Interviewer: The target is a TusA family sulfurtransferase from a Candidatus Rokubacteria bacterium, with this sequence: MPGADLKLDCVGLFCPMPVLKTREAMRRLEPGQILEMTSDDPASEADVRSWTTRTGNELMEIDRNGATFRFLIRKAR

The starting binder is a nanobody: QVQLVESGGGLVQAGGSLRLSCAASGSISSNNTTGWYRQAPGKERELVAAILPEGDIYYADSVKGRFTISRDNAKNTVYLQMNSLKPEDTAVYYCNFMSDTLTGGYIRNRAYWGKGTPVTVSS

Predicted structure:
Amino acid sequence: MPGADLKLDCVGLFCPMPVLKTREAMRRLEPGQILEMTSDDPASEADVRSWTTRTGNELMEIDRNGATFRFLIRKAR
Amino acid sequence: QVQLVESGGGLVQAGGSLRLSCAASGSISSNNTTGWYRQAPGKERELVAAILPEGDIYYADSVKGRFTISRDNAKNTVYLQMNSLKPEDTAVYYCNFMSDTLTGGYIRNRAYWGKGTPVTVSS
Repeated sequence: MPGADLKLDCVGLFCPMPVLKTREAMRRLEPGQILEMTSDDPASEADVRSWTTRTGNELMEIDRNGATFRFLIRKAR
Repeated sequence: QVQLVESGGGLVQAGGSLRLSCAASGSISSNNTTGWYRQAPGKERELVAAILPEGDIYYADSVKGRFTISRDNAKNTVYLQMNSLKPEDTAVYYCNFMSDTLTGGYIRNRAYWGKGTPVTVSS
């Protein structure tokens, strides 16, 4: 499992803020680099899937532990 | 300690305007996200508007064209100008500041919330 180049903690944030923060964090990455984002907002899985589909970024993994989601997202070119 | 002081709420007739203010006191980093949420009785909390650190602005579809968010960096204050108010805008409005820090490849958000200011829009 590839490690992340940047980790973003969105626990405690409400829809749509986790995705807005994800977009902002991606600006710090080069194409091919990986963001790990964590969130406990129930809407995050749907929001992240929609955002990655719309932007072409690769959703590599979603893990869930209780109410917490962990996403690995690779920045597209 | 960070304290948020909200003001400007109240009772207003439909079609009217209100300006909400939220001043942050204490130590907050200059790299912050700020915004307004609202919660009406029986509904979930909703992000109304936000300003992100690089200046991107978000508005909920229900308020676009009617509400304007702005901030005064020197006063660490965020404003919400609410025009053309409708009864469905009735809610408690909450100010939110988020301080972002980046250390060793890890971005941590620290959020601060106001107590809320009620807004009632009568028909």

How does it sit on the target?

Designer: Every structure and outcome here is computed, so what I say about binding is prediction rather than measurement. Numbering runs sequentially along each chain, without an antibody scheme.

The binder's CDR3 lies along a target strand, with G105 and I107 making backbone hydrogen bonds to target K7 and, for I107, also D9. CDR1 and CDR2 face the target helix carrying M17, L20, K21, E24 and R27. The binder's framework residues Y37, R45 and W113 gather around F14 in a target loop.

Interviewer: What's the effect of D56N with G105A on binding?

Designer: Neutral, as predicted. In CDR2, D56 forms salt bridges with target R23 and R27, whereas uncharged asparagine only grazes R27. Alanine at 105 keeps the backbone bond to target K7. Those salt bridges seem dispensable in this mutant, and the starting sequence remains the working design.

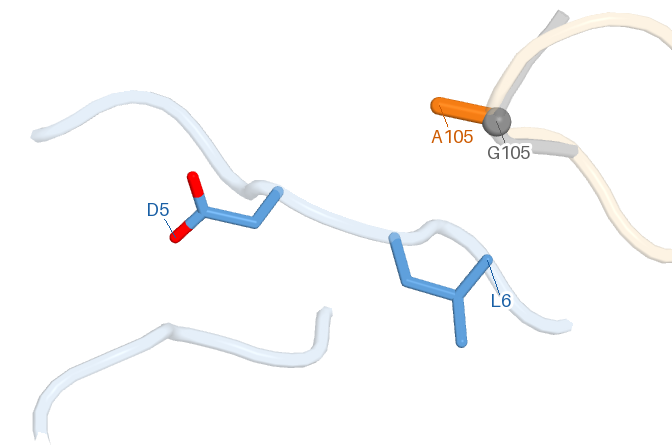
G105A beside target D5 and L6, with the old side chain gray, the new one orange and target residues blue. In every panel, a dashed line is a polar contact in that particular model; only those that persist from model to model count as bonds in the text.

Interviewer: How do G105N and I107G alter the way the binder recognises the target?

Designer: Predicted recognition worsens. I107 originally rests against target L6 and L8, and the mutant has no reliable placement to compare. Glycine may make the paired strand too flexible, but the two substitutions aren't separated here. Neither is kept.

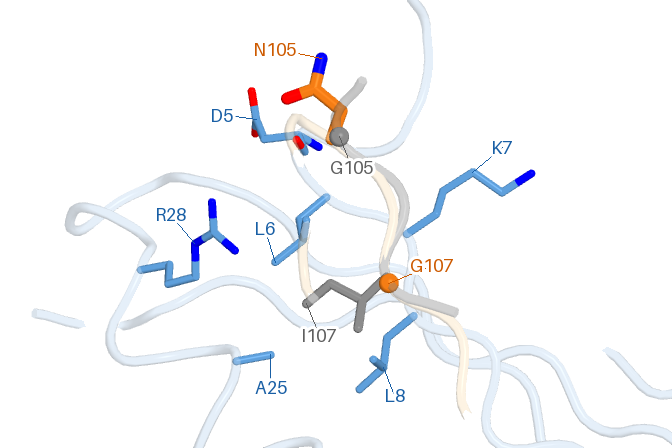
I107G and G105N with target D5, L6, K7, L8, A25 and R28.

Interviewer: Predict the consequence of T33W and I107L for target engagement.

Designer: Probably no change. In CDR1, tryptophan gives up threonine's hydrogen bond to target K21 but reaches target L20 and E24. Leucine at 107 adds target A25 and R28 while losing the backbone bond to D9. Binder L52 and P53 also lose some helix contact, so gains and losses may cancel. The working design stands.

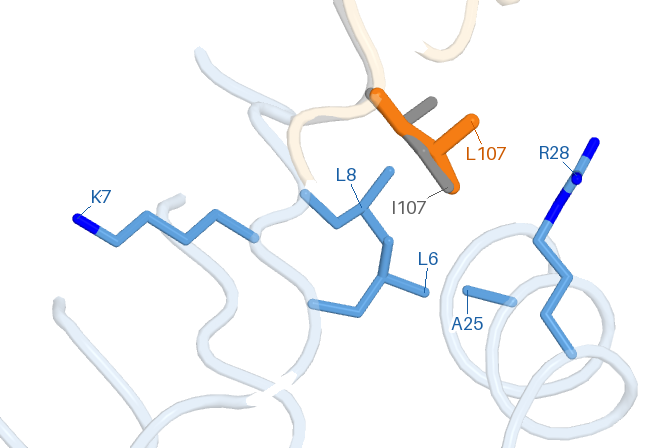
I107L among target L6, K7, L8, A25 and R28.

Interviewer: What's the effect of Y58E with I107R, briefly?

Designer: Strongly negative in the prediction, so both are dropped. In CDR2, Y58 covers target P16 and L20, while I107 lies against target L6 and L8. Putting charges on both nonpolar patches could be costly, but the mutant can't be placed with confidence, and I can't blame either substitution alone.

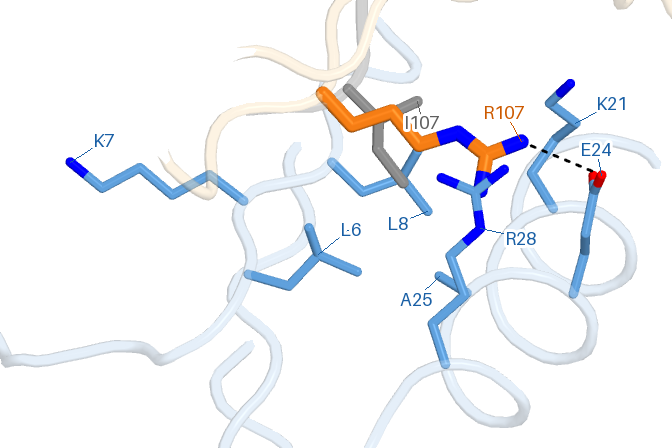
I107R with target L6, K7, L8, K21, E24, A25 and R28.

Interviewer: How do E54G and G105N alter recognition?

Designer: Modelled recognition improves, and this mutant becomes the working design. In CDR2, glycine gives up the salt bridge from E54 to target R27 and only brushes the helix. N105 makes the same backbone bond to target K7 as glycine. Acidic target E24 now lies near binder D56 instead of D100, exchanging one like-charge neighbour for another. These contacts don't readily explain the gain.

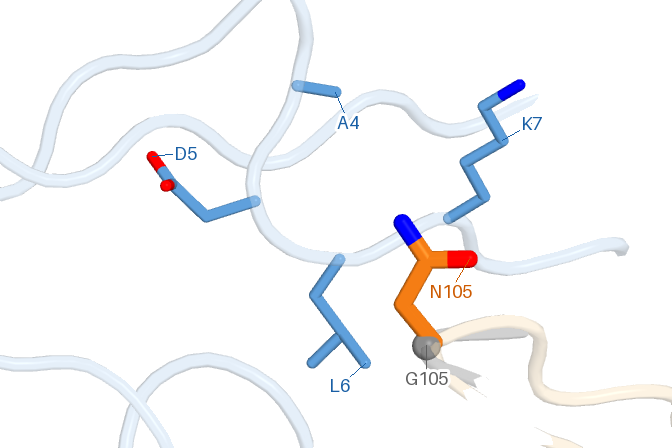
G105N beside target A4, D5, L6 and K7.

Interviewer: What do you predict for engagement with M98I?

Designer: Probably much stronger engagement. This CDR3 methionine touches target L13 and M17. Isoleucine keeps both and adds target K21, which binder N109 stops leaning on. A branched, less flexible side chain may fit this nonpolar spot with less motion to lose on binding. As the only substitution, M98I earns the credit and joins the working design.

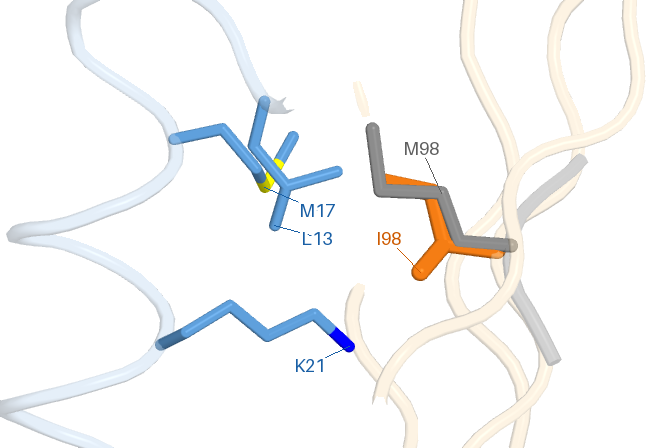
M98I with target L13, M17 and K21.

Interviewer: What's the effect of N105G with Y106T?

Designer: Neutral, by prediction. The backbone bond from 105 to target K7 survives. Next door in CDR3, threonine still touches K7 but loses tyrosine's packing and hydrogen bond with target D9, which suggests those are not essential. Neither substitution is carried forward.

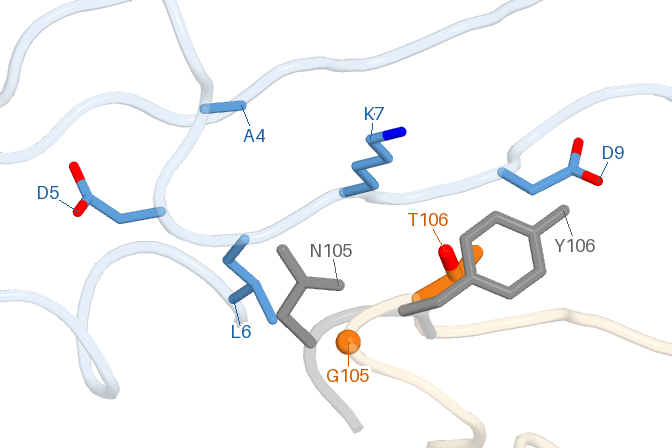
N105G and Y106T with target A4, D5, L6, K7 and D9.

Interviewer: How does recognition respond to P53S with N105G?

Designer: It is predicted to be unchanged. In CDR2, P53 rests against target E24, and serine instead hydrogen-bonds to it through both backbone and side chain. G105 still pairs with target K7. New bonds can bring little when they merely replace bonds to water, which may apply here. The working design stays.

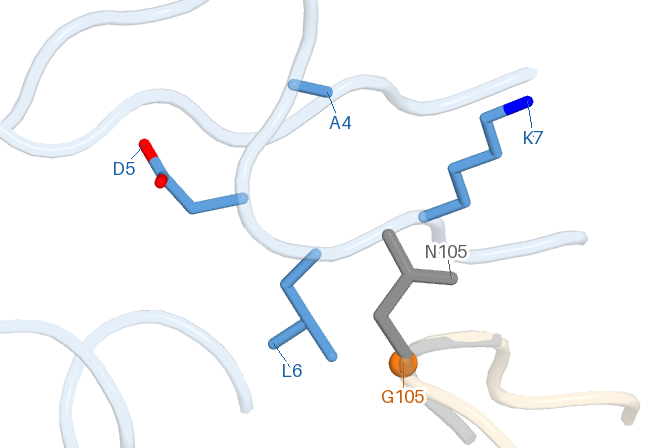
N105G beside target A4, D5, L6 and K7.

Interviewer: Predict the consequence of Y106I with I107P.

Designer: Probably much weaker engagement, and neither is kept. Isoleucine at 106 loses target D9 and hardly reaches K7. Proline touches target K7 and L8, but the backbone bonds from 107 to K7 and D9 disappear. Proline has no amide hydrogen to donate, so broken strand pairing is a plausible cause, though Y106I may contribute.

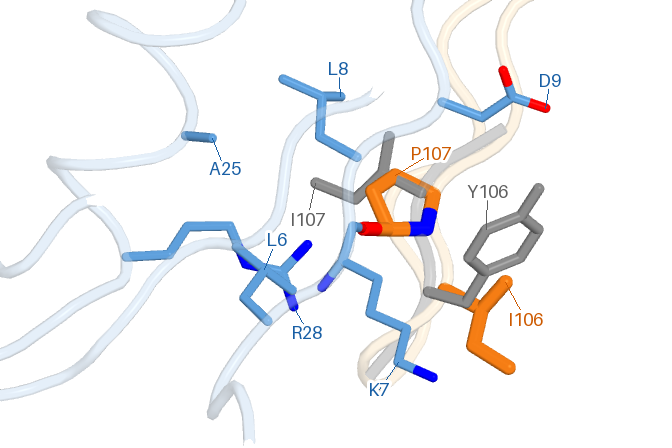
I107P and Y106I with target L6, K7, L8, D9, A25 and R28.

Interviewer: What's the effect of T33D with G54D on binding?

Designer: Negative, as computed, so the working design stands. D33 turns a hydrogen bond with target K21 into a salt bridge, and D54 trades glycine's backbone bond to target E24 for a salt bridge with R27. However, D33 sits near acidic E24, binder L52 loses target L20 and E24, and binder L47 loses target M17. Repulsion and lost packing may outweigh the new charge pairs.

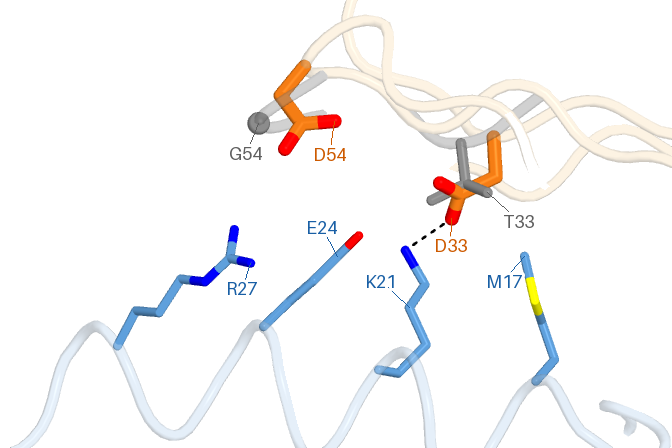
T33D and G54D with target M17, K21, E24 and R27.

Interviewer: How does Y58F alter the way the binder recognises the target?

Designer: Recognition is expected to stay the same. Phenylalanine covers target P16 and L20 just as tyrosine does, suggesting that the ring does the work and the hydroxyl adds little. The working design retains tyrosine.

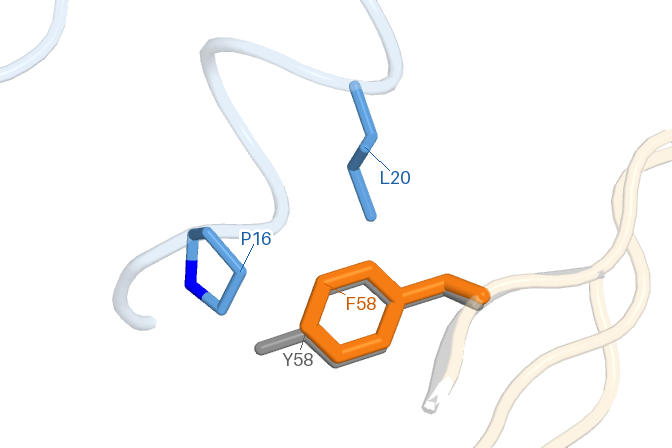
Y58F with target P16 and L20.

Interviewer: What would I107D do to engagement?

Designer: Probably leave it unchanged. Aspartate loses target L6 but keeps L8 and the backbone bonds to K7 and D9, and it forms a salt bridge with target R28. Meanwhile, binder D100 loses its salt bridge to target K21. The substitution isn't adopted, but it suggests that 107 needn't be hydrophobic if the strand stays paired and the charge finds a partner.

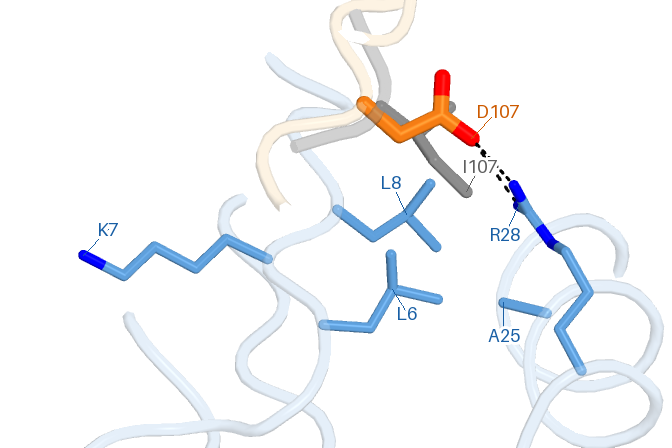
I107D among target L6, K7, L8, A25 and R28.

Interviewer: A verdict on the effect of N105W with Y106N?

Designer: Negative, in the prediction. W105 keeps the backbone bond to target K7, and N106 touches K7 but loses target D9. The Y106T mutant loses D9 without penalty, so that alone is a poor explanation. Tryptophan's bulk or asparagine's weak preference for strands might matter. Both are left behind.

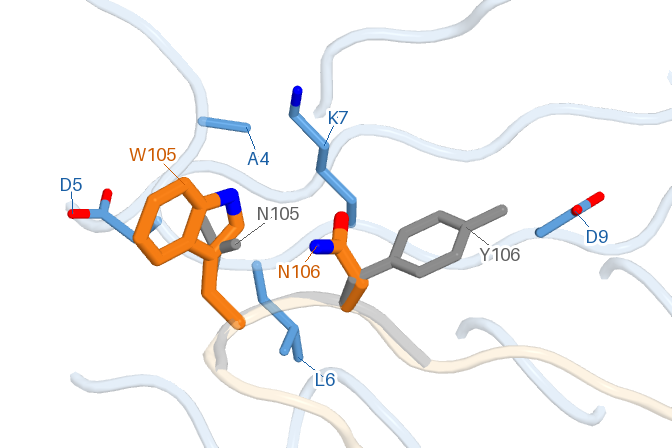
N105W and Y106N with target A4, D5, L6, K7 and D9.

Interviewer: How do P53S and N109T alter recognition?

Designer: Predicted recognition improves, and both enter the working design. Serine again replaces proline's packing with hydrogen bonds to target E24. In CDR3, T109 keeps asparagine's contact with target L13 and its bond to the D9 backbone, but loses the bond to target K21. Threonine's preference for extended backbones may help. P53S is neutral alongside N105G, which hints at a role for N109T without isolating it.

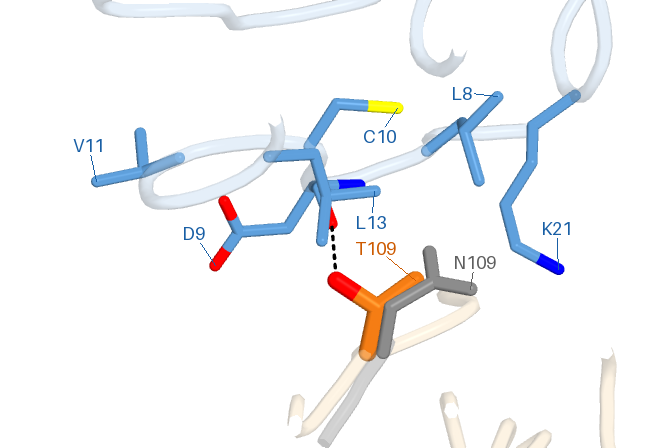
N109T with target L8, D9, C10, V11, L13 and K21.

Interviewer: Predict the consequence of G54F for engagement.

Designer: Probably no change. Phenylalanine keeps the backbone bond to target E24 and lays its ring against E24 and R27, while the side chain of binder S53 switches from E24 to target K21. The extra contact brings no evident benefit, so glycine stays.

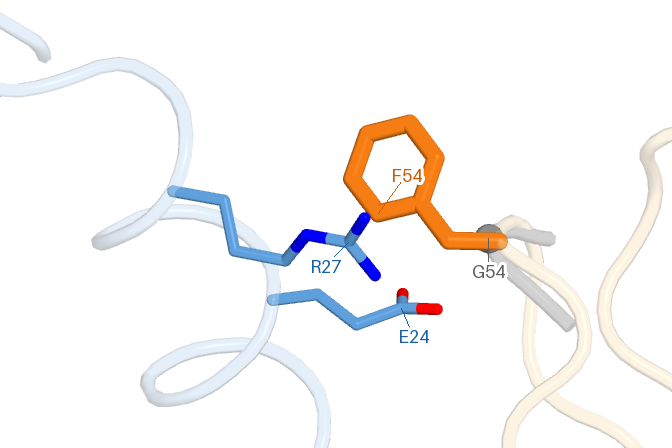
G54F with target E24 and R27.

Interviewer: What's the effect of L52Y, briefly?

Designer: Strongly negative, as modelled. In CDR2, L52 sits against target L20 and E24, whereas tyrosine meets M17 and L20. Binder Y58 then loses target P16 and L20, and binder G54 loses its bond to E24. I infer that the larger ring displaces its neighbours from the helix. Leucine stays.

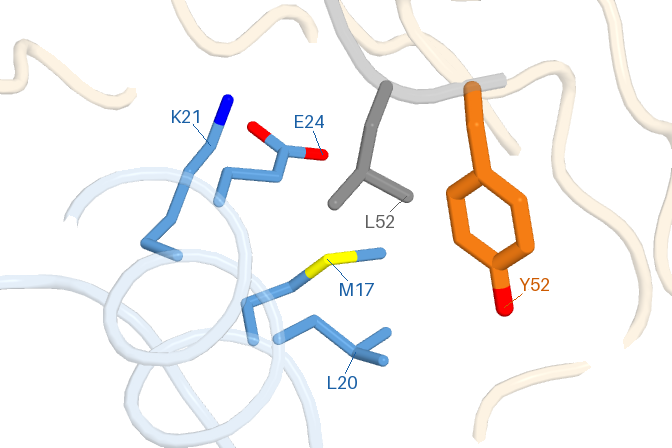
L52Y with target M17, L20, K21 and E24.

Interviewer: How do L52R and S53Y change recognition?

Designer: Predicted recognition worsens sharply, and neither is kept. Arginine gains a salt bridge with target E24 but leaves L20. Tyrosine at 53 loses serine's bonds to E24 and finds no lasting partner. Binder G54 also lets go of E24, and binder I98 of target K21. This fits a need for compact nonpolar packing at 52, although S53Y may share the blame.

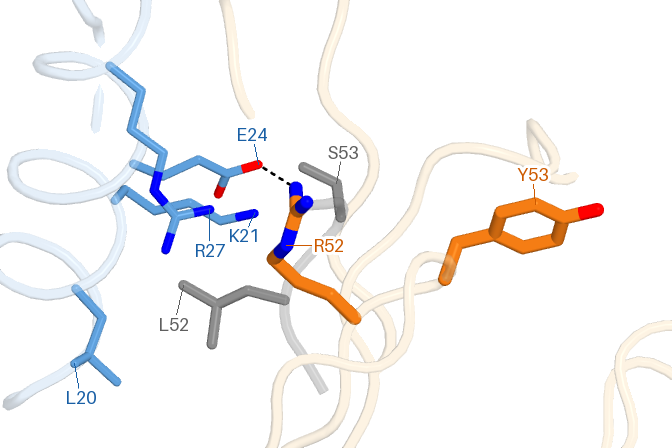
L52R and S53Y with target L20, K21, E24 and R27.

Interviewer: What's your prediction for Y106T with T109N?

Designer: Probably no change in engagement, so the working design holds. T106 loses target D9, but binder R108 forms a salt bridge with it, and N109 regains its bond to target K21. These changes may compensate for one another. Since asparagine returns without apparent cost, I can't credit the earlier gain to T109 alone.

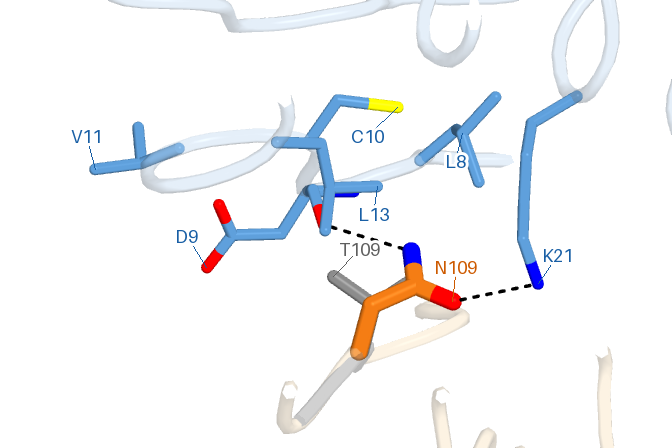
T109N with target L8, D9, C10, V11, L13 and K21.

Interviewer: What's the effect of S53K?

Designer: Neutral, by prediction, and serine stays. Lysine loses the side-chain hydrogen bond to target E24 and forms no salt bridge in its place, but the backbone bond persists. Serine's hydroxyl therefore seems dispensable.

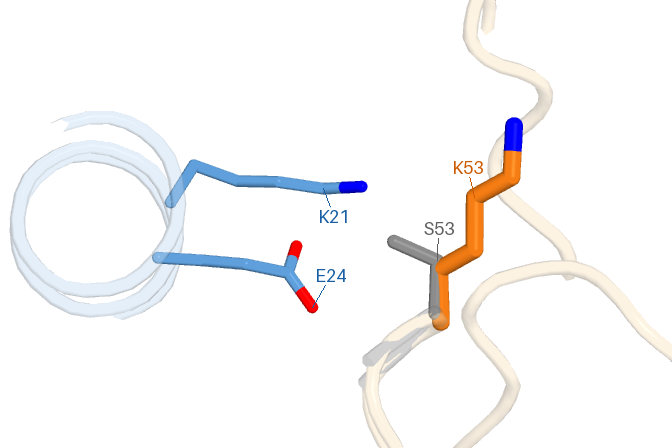
S53K with target K21 and E24.

Interviewer: Which design comes out best overall?

Designer: The one carrying P53S, E54G, M98I, G105N and N109T. It is predicted to bind far better than the start, with a confidently modelled interface. Its sequence is: QVQLVESGGGLVQAGGSLRLSCAASGSISSNNTTGWYRQAPGKERELVAAILSGGDIYYADSVKGRFTISRDNAKNTVYLQMNSLKPEDTAVYYCNFISDTLTGNYIRTRAYWGKGTPVTVSS

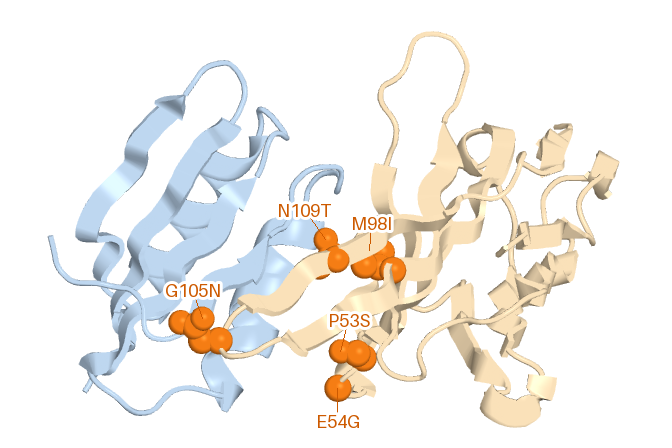
The whole final complex, with the target pale blue, the binder pale orange and side chains that differ from the start as orange spheres.

Interviewer: So what does this target want from a binder?

Designer: The predictions favor well-fitted nonpolar side chains against the target's helix and adjoining loop. The clearest cases are isoleucine at binder 98, against target L13, M17 and K21, and leucine at 52, against target L20 and E24. At 58, either tyrosine or phenylalanine covers target P16 and L20. Binder Y37, R45 and W113 surround target F14, though no mutant tests them.

They also favor a CDR3 backbone paired with target K7 and D9. Side chains there have some freedom: 107 accepts isoleucine or aspartate, and threonine or asparagine at 109 can bond to the target backbone. In CDR2, positions 53 and 54 reach target E24 through their backbones and tolerate some larger residues.

What they disfavor is tyrosine at 52 and, judging from paired substitutions, arginine at 52, proline or glycine at 107, aspartates at both 33 and 54, and the combinations Y58E with I107R and N105W with Y106N. Preserving helix packing and strand pairing is predicted to matter more than adding salt bridges.